Reshaping a nanobody against an archaeal beta-lactamase-related protein

The target is a beta-lactamase-related domain-containing protein from Archaea, possibly just one domain of it. The site is a patch of beta strands and adjoining loops. All structures and binding effects here are computed, not measured.

Target sequence: MEYNITDWDSISIQFSKMFENLGDINLTEEYISYSSYKPYVATGIMLTKKGQLIASMPLHNVDSYFEQVIFDSNLKSIRLIGEKFDYTYTIPSVILQLRRI

Starting nanobody: QVQLVESGGGLVQAGGSLRLSCAASGFTSPILAMAWYRQAPGKQRELVAAIDRFGSTLYADFVKGRFTISRGNAKNTVYLQMNSLSVEDTAVYYCATEVLDRGGDRYLYWGQGTQVTVSS

This is the structural model for those sequences.
């Protein structure tokens, strides 16, 4: 599933489906975020409507702007692509085990 | 009003322990990370430990293994458990909070600091 950043509503819906029951999800008009449950491995991802990625340890982040979002067909990873930027967040396998198939 | 309140500093003998606390309040924008920095007289302020909004942690090489950063049950509270303290740890310890504003810019807010003094 591939989306342009301008389709924020669709990105928010797919983001919510991807992380459903895998942690705490926060969906707002300006940003969406996921944080894993304690006591699982600490991980997460936050996206802004302006196209910023905030991943692990933001204090020293380089500004990373994306225009395109690609969800894996099994919703195990999300790929963010911009002009000089290509980043993939993958759900840790120990967290994926919380899904029931 | 944005406010960072540090506590838990004081005088301790070498080998002892202290627990620092920082409570952040008045933030309407998302907090991305909270951190502890320190500054000894005549030295540059340096990162000690950080914890991001996802719970991931980072430690400076000089404190790894002796200090532990953690979040409290209360929202936007962070602790620094400091064990095996030495005189080289004497400094003012500052809480810092990275926040994402509505324009998408990142800002680092600072507390007033709490003094930690380690005596031999």
């Amino acid at each position: 599933m591939e989306y342009n950043i301008t389709d924020w509503d669709s990105i928010s819906i797919q983001f919510s489906k991807m992380f459903e029951n895998l942690g705490d999800i926060n969906l707002t008009e300006e940003y969406i975020s996921y944080s894993s449950y304690k006591p699982y491995v600490a991980t997460g991802i936050m996206l802004t409507k302006k196209g910023q990625l905030i991943a692990s340890m933001p204090l020293h982040n380089v500004d990373s702007y994306f225009e395109q979002v690609i969800f894996d067909s099994n919703l195990k990873s999300i790929r963010l692509i911009g002009e000089k930027f290509d980043y993939t967040y993958t759900i840790p396998s120990v967290i994926l085990q919380l899904r029931r198939i | 009003q944005v406010q960072l309140v540090e506590s838990g500093g004081g005088l301790v003998q070498a080998g002892g322990s202290l627990r620092l606390s920082c409570a952040a309040s008045g933030f309407t924008s998302p907090i991305l990370a909270m951190a502890w920095y320190r500054q000894a007289p005549g030295k540059q302020r340096e990162l000690v430990a950080a914890i991001d909004r996802f719970g991931s942690t980072l430690y400076a090489d000089f404190v790894k293994g002796r200090f532990t950063i953690s979040r409290g049950n209360a929202k936007n509270t962070v602790y620094l458990q400091m064990n095996s303290l030495s005189v080289e740890d004497t400094a003012v310890y500052y809480c810092a909070t990275e926040v994402l504003d509505r324009g998408g810019d990142r800002y680092l807010y600072w507390g007033q600091g709490t003094q930690v003094t380690v005596s031999s």

Numbering runs sequentially along each chain, without an antibody scheme. The target offers nonpolar side chains such as M46, I54 and M57, alongside polar E30, K50, Q52 and D63. Substitutions are always in the binder, and each candidate starts from the best design so far.

The first candidate combines F54T, S56I, E98R and L100I. In CDR2, F54 lies across a broad patch around target G44 and S56 hydrogen-bonds to the target's own S56. In CDR3, E98 bonds to the backbone of target L59 and L100 touches target I54. When these go in, predicted binding is greatly weakened. No reliable pose emerges; threonine may be too small to replace the phenyl ring.

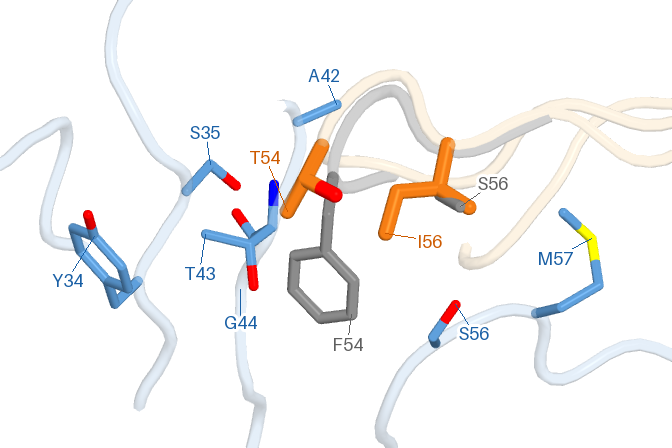
F54T and S56I laid onto the earlier pose near target Y34, G44 and S56, with old side chains gray, new ones orange and target residues blue. Dashes in these pictures mark polar contacts in a single prediction; a bond that most other predictions lack is treated as absent in the text.

Next, F54L replaces that same ring, and G55Y enlarges a glycine that grazes target A42. Carrying both, the binder is expected to attach less firmly. Its placement is uncertain, but leucine may lack the flat surface this patch suits, or tyrosine may crowd the turn.

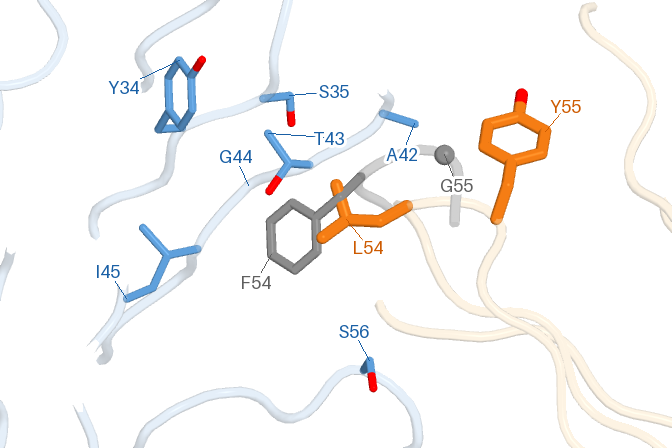
F54L and G55Y near target Y34, A42 and G44.

R53I, G104L and R106L alter residues that respectively touch target M46, hydrogen-bond to target Q52 and pair with target D63. The short version: likely worse binding. There is no dependable pose, though leucine at 106 cannot keep the salt bridge.

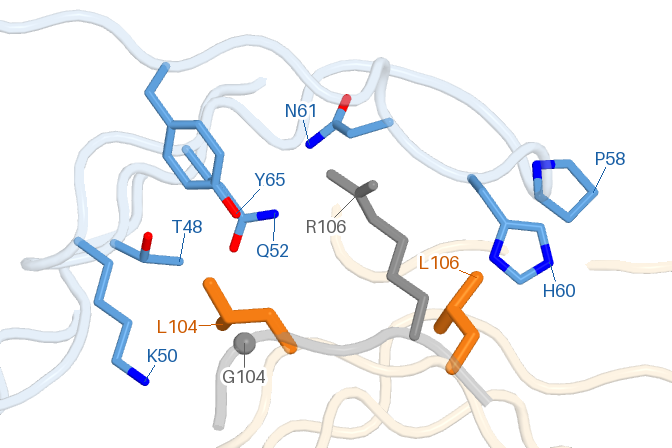
G104L and R106L near target K50, Q52 and N61.

Another candidate has L32W, G55R, L58I and L108I. L32 in CDR1 rests against target M46, I54 and P58, and L58 against target M57, while the other two only skim the surface. With these changes, predicted affinity drops sharply. The pose is unresolved; tryptophan could be too bulky here.

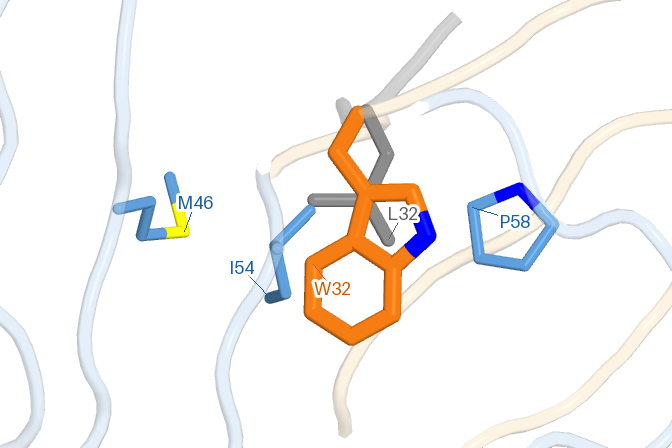
L32W near target M46, I54 and P58.

A33M, F54Q and L58E change the alanine against target P58 and L59, the CDR2 ring, and the leucine on target M57. The modelled effect on target engagement is a large reduction. No clear pose remains, plausibly because two nonpolar contact residues become polar.

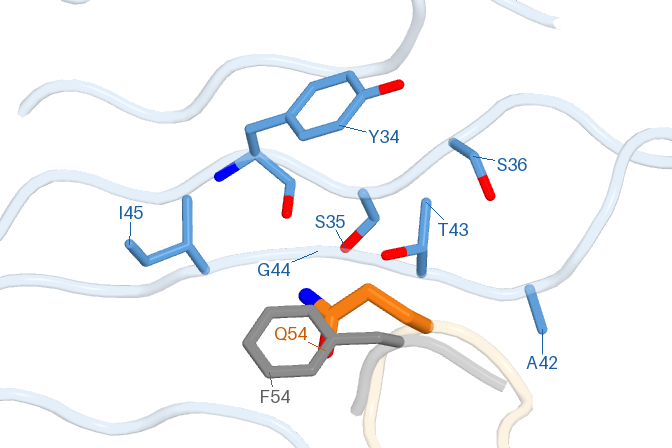
F54Q laid onto the earlier pose near target Y34, G44 and I45.

A50V, S56L and R106T replace an alanine brushing target M57 and L59, and the partners of target S56 and D63. When they are introduced, computed binding is much weaker. Lost polar bonds may contribute, but there is no trustworthy pose to check.

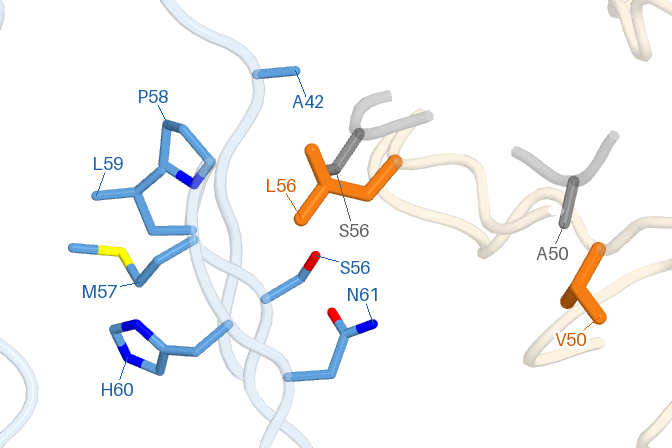
S56L and A50V near target S56, M57 and L59.

D52P and R106H change the aspartate bonded to the backbone of target M57 and the arginine paired with target D63. With this pair, the binder is predicted to hold far less firmly. Its position is unclear, though histidine, shorter and mostly neutral, is probably a poor stand-in for arginine.

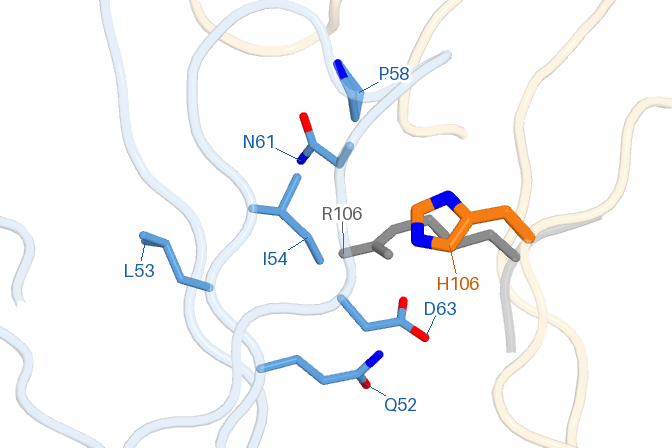
R106H laid onto the earlier pose near target Q52, I54 and D63.

D52P, again at the contact with target M57, now comes with G55D beside target A42. In short: likely much worse binding. The complex is again poorly defined, and proline may both remove a hydrogen bond and distort CDR2.

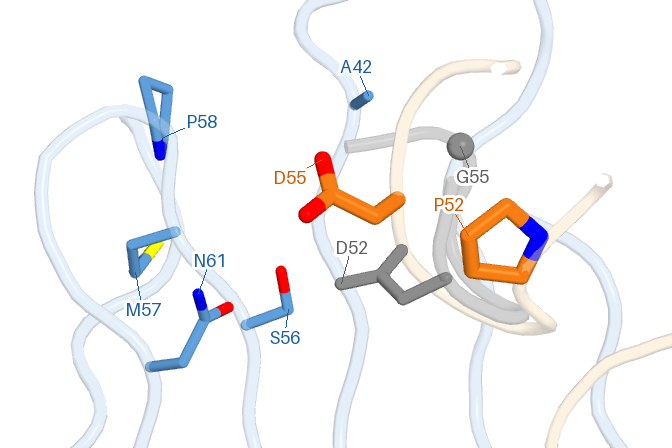
D52P and G55D near target A42, S56 and M57.

P30L and G104L replace a CDR1 proline against target Y31 and M46, and the CDR3 glycine whose backbone bonds to target Q52. With these substitutions, predicted affinity increases, and both are carried forward. L30 still touches target Y31. L104 keeps the backbone bond and adds packing against target E30, T48 and K50, while binder D105 gains a salt bridge to that lysine. Leucine probably covers surface that glycine leaves bare, so its earlier poor showing may reflect the accompanying substitutions.

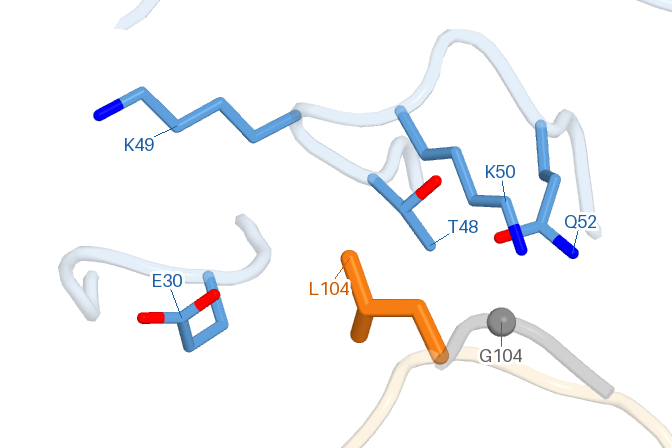
G104L near target E30, T48, K50 and Q52.

L32F, E98L and L108F alter the leucine on target I54 and P58, the glutamate bonded to target L59, and a leucine grazing that same residue. Predicted engagement falls far below the best design so far. Without a credible pose, crowding by the new rings is only a guess.

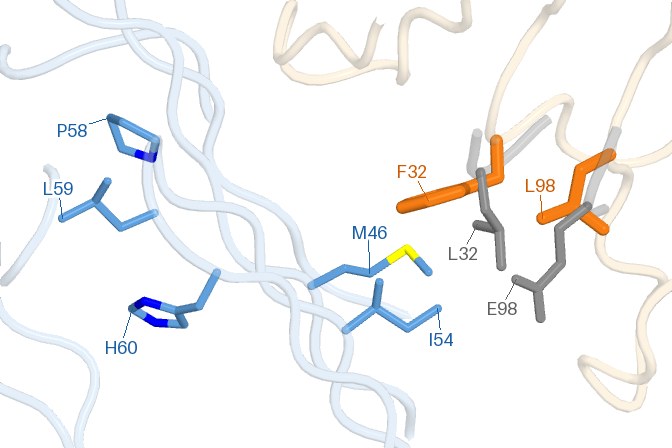
L32F and E98L near target I54, P58 and L59.

L30P restores the proline by target Y31, together with S56V, T57P and L58K near target M57, where only L58 makes real contact. When these are added, predicted binding is essentially unchanged. V56 settles against target A42, S56 and M57, but K58 makes no lasting contact, and binder L32 and A33 leave target P58. Gains and losses may cancel, and none of this is kept.

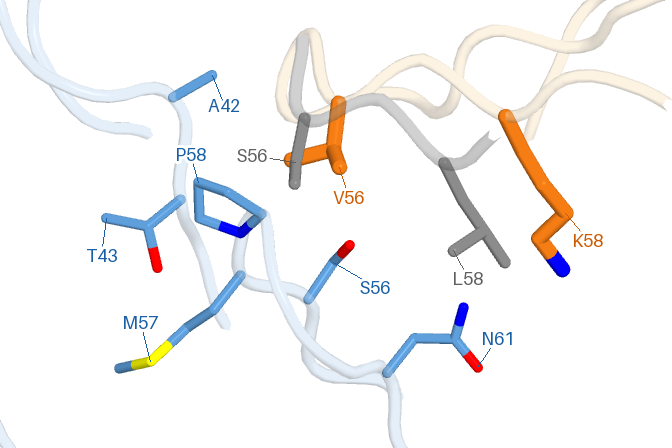
S56V and L58K near target A42, S56 and M57.

Next come D52N, R53M, S56V and Y107H. D52 touches target M57, R53 touches target M46, S56 now only grazes the site, and Y107 has no stable partner. Carrying these, the binder is expected to attach more firmly, and all are kept. N52 bonds to the backbone of target S56, M53 stays on target M46, V56 meets target A42 and M57, and H107 remains free. Uncharged side chains may suit this largely nonpolar patch, though no single substitution can take the credit.

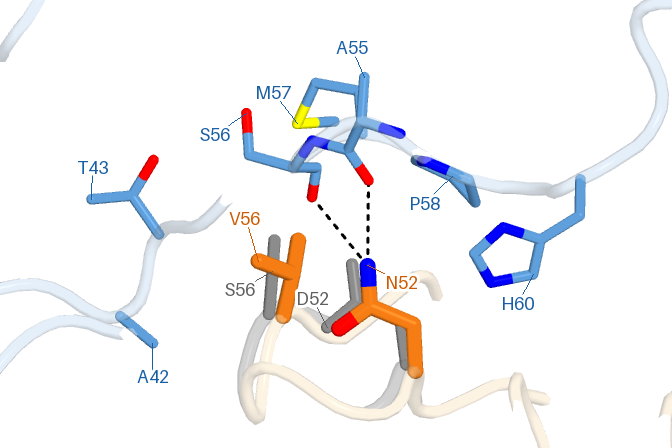
D52N and S56V near target A42, S56 and M57.

M53I changes the methionine on target M46, and V99T a CDR3 valine with no regular contact. The short version: likely no change, so neither is retained. I53 also touches target M46 and T99 stays unengaged, suggesting an even trade.

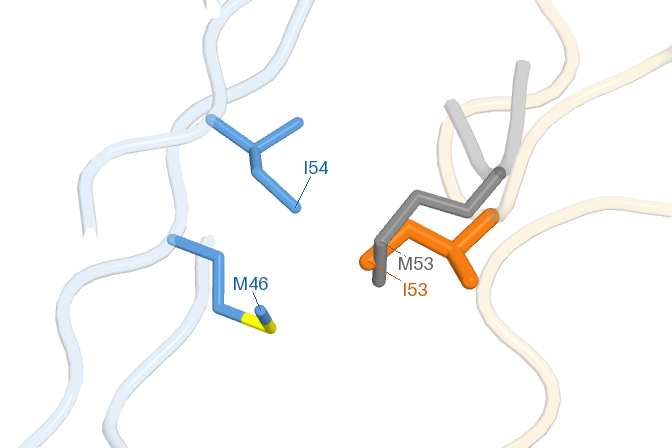
M53I near target M46 and I54.

N52Y, L58V and L104I replace the asparagine bonded to target S56, a leucine now out of contact, and the leucine against target E30 and K50. In this case, affinity will probably decrease steeply. No pose is convincing; tyrosine may not fit where small polar residues do.

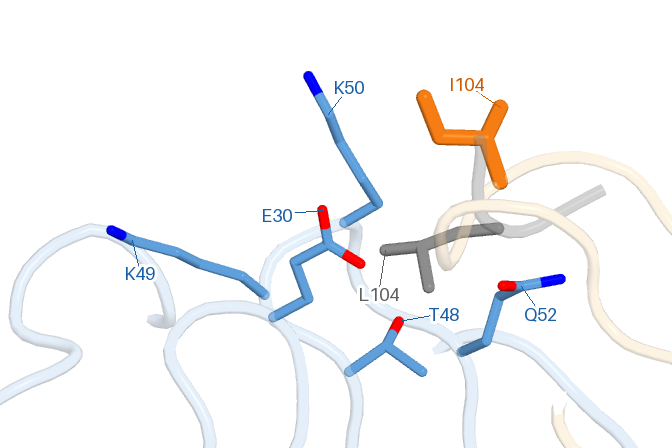
L104I near target E30, K50 and Q52.

M53V and L104V shorten the side chains on target M46 and on target E30 and K50. The computed effect is reduced engagement. V53 loses its contact and V104 merely brushes target K50 and Q52, so valine seems to lack the reach.

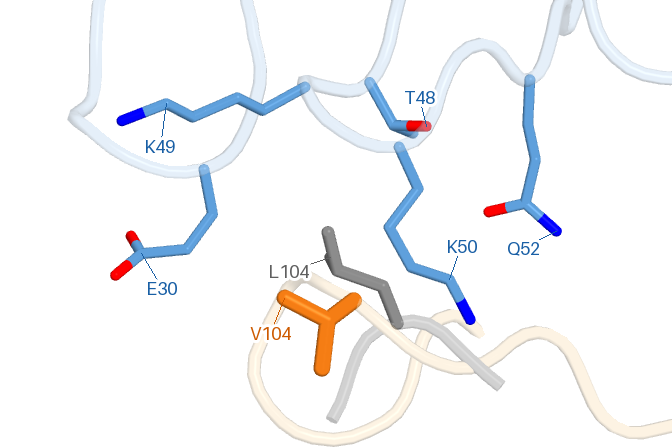
L104V near target E30, K50 and Q52.

M53I and L104Y revisit those contacts, joined by E98L at a glutamate now just skimming target H60. When they go in, predicted binding is weakened. Y104 makes leucine-like contacts and L98 touches target L59, but I53 sits loosely and binder D105 loses its salt bridge to target K50. Those losses may outweigh the added packing.

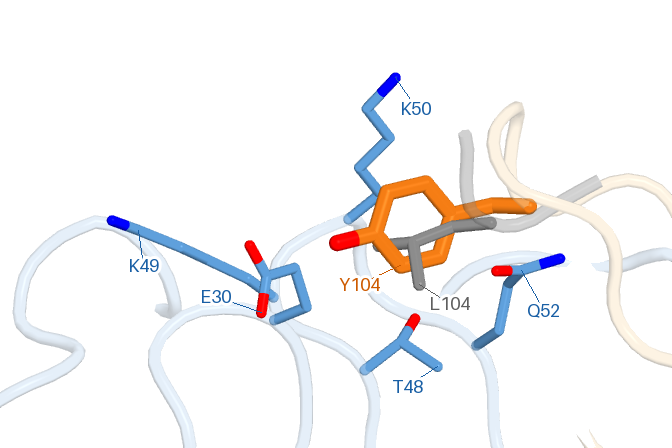
L104Y near target E30, T48 and K50.

M53L changes the residue on target M46, while L58N and V99T affect positions without stable contacts. Carrying these, the binder is predicted to attach more firmly, and the set is kept. L53 only brushes the target, and N58 and T99 stay clear. Elsewhere, binder L32 gains target M46, and binder N52 and F54 gain contacts with target S56. The neutral M53I and V99T candidate shows those gains too, so the contacts do not explain the improvement.

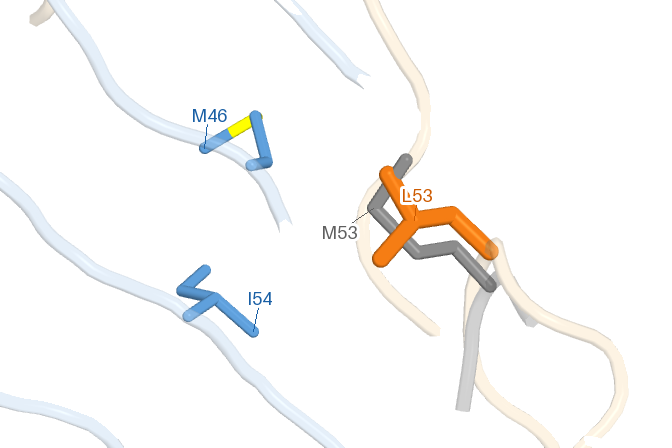
M53L near target M46 and I54.

G103A, L104K and R106K alter the glycine bonded to target K50, the leucine on target E30, T48 and K50, and the arginine spanning target I54 and D63. In brief: likely much worse binding. A103 loses the backbone bond, and K104 shifts to target K50 and Y65, giving up target Q52. K106 keeps the salt bridge but leaves target I54, suggesting that charge pairing alone cannot seat this loop.

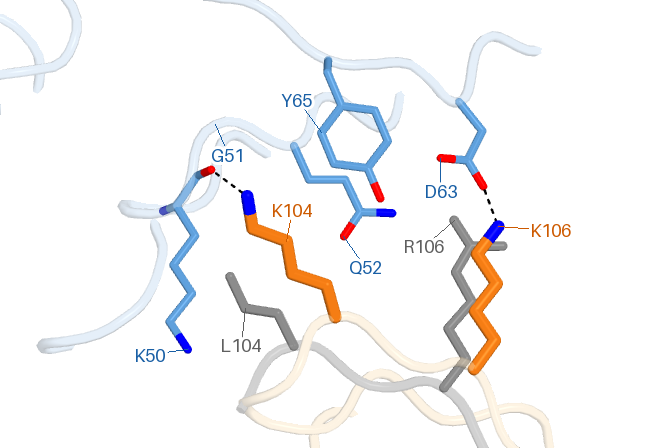
L104K and R106K near target K50, D63 and Y65, with the old binder laid onto the new pose.

L53H, F54W and L100N replace a lightly engaged leucine, the ring lying over target G44 and its neighbours, and a leucine on target M46. With these, predicted affinity falls steeply. No reliable pose results; tryptophan may overfill the patch, and asparagine probably suits methionine poorly.

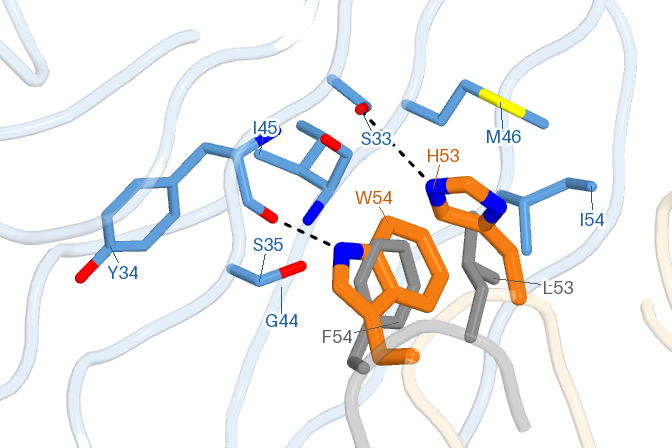
F54W and L53H near target S35, G44 and M46.

The best design overall carries P30L, D52N, R53L, S56V, L58N, V99T, G104L and Y107H. It is predicted to bind far better than the start, with moderate confidence in the modelled interface.

Final sequence: QVQLVESGGGLVQAGGSLRLSCAASGFTSLILAMAWYRQAPGKQRELVAAINLFGVTNYADFVKGRFTISRGNAKNTVYLQMNSLSVEDTAVYYCATETLDRGLDRHLYWGQGTQVTVSS

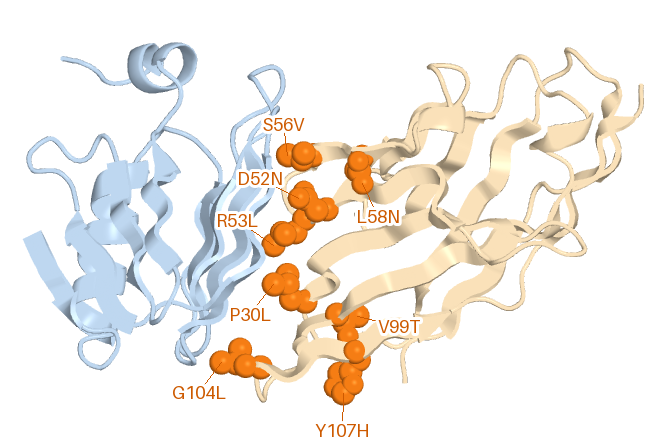
The final complex, with the target pale blue, the binder pale orange and side chains that differ from the start as orange spheres.

For this target, the predictions favor phenylalanine at binder position 54, spread over target T43 to M46 and I54 to S56. Beside it they favor a small hydrogen-bonding residue at 52, leucine at 53 and valine at 56, with leucines at 32 and 100 covering target M46. In CDR3 they favor glycine at 103 and leucine at 104, whose backbones bond to target K50 and Q52, and arginine at 106 to reach both target I54 and D63. They argue against proline or tyrosine at 52, aromatic bulk at 32, beta-branched, aromatic or charged residues at 104, and replacing F54 or R106. Every candidate combines substitutions, so these preferences at individual positions remain inferences.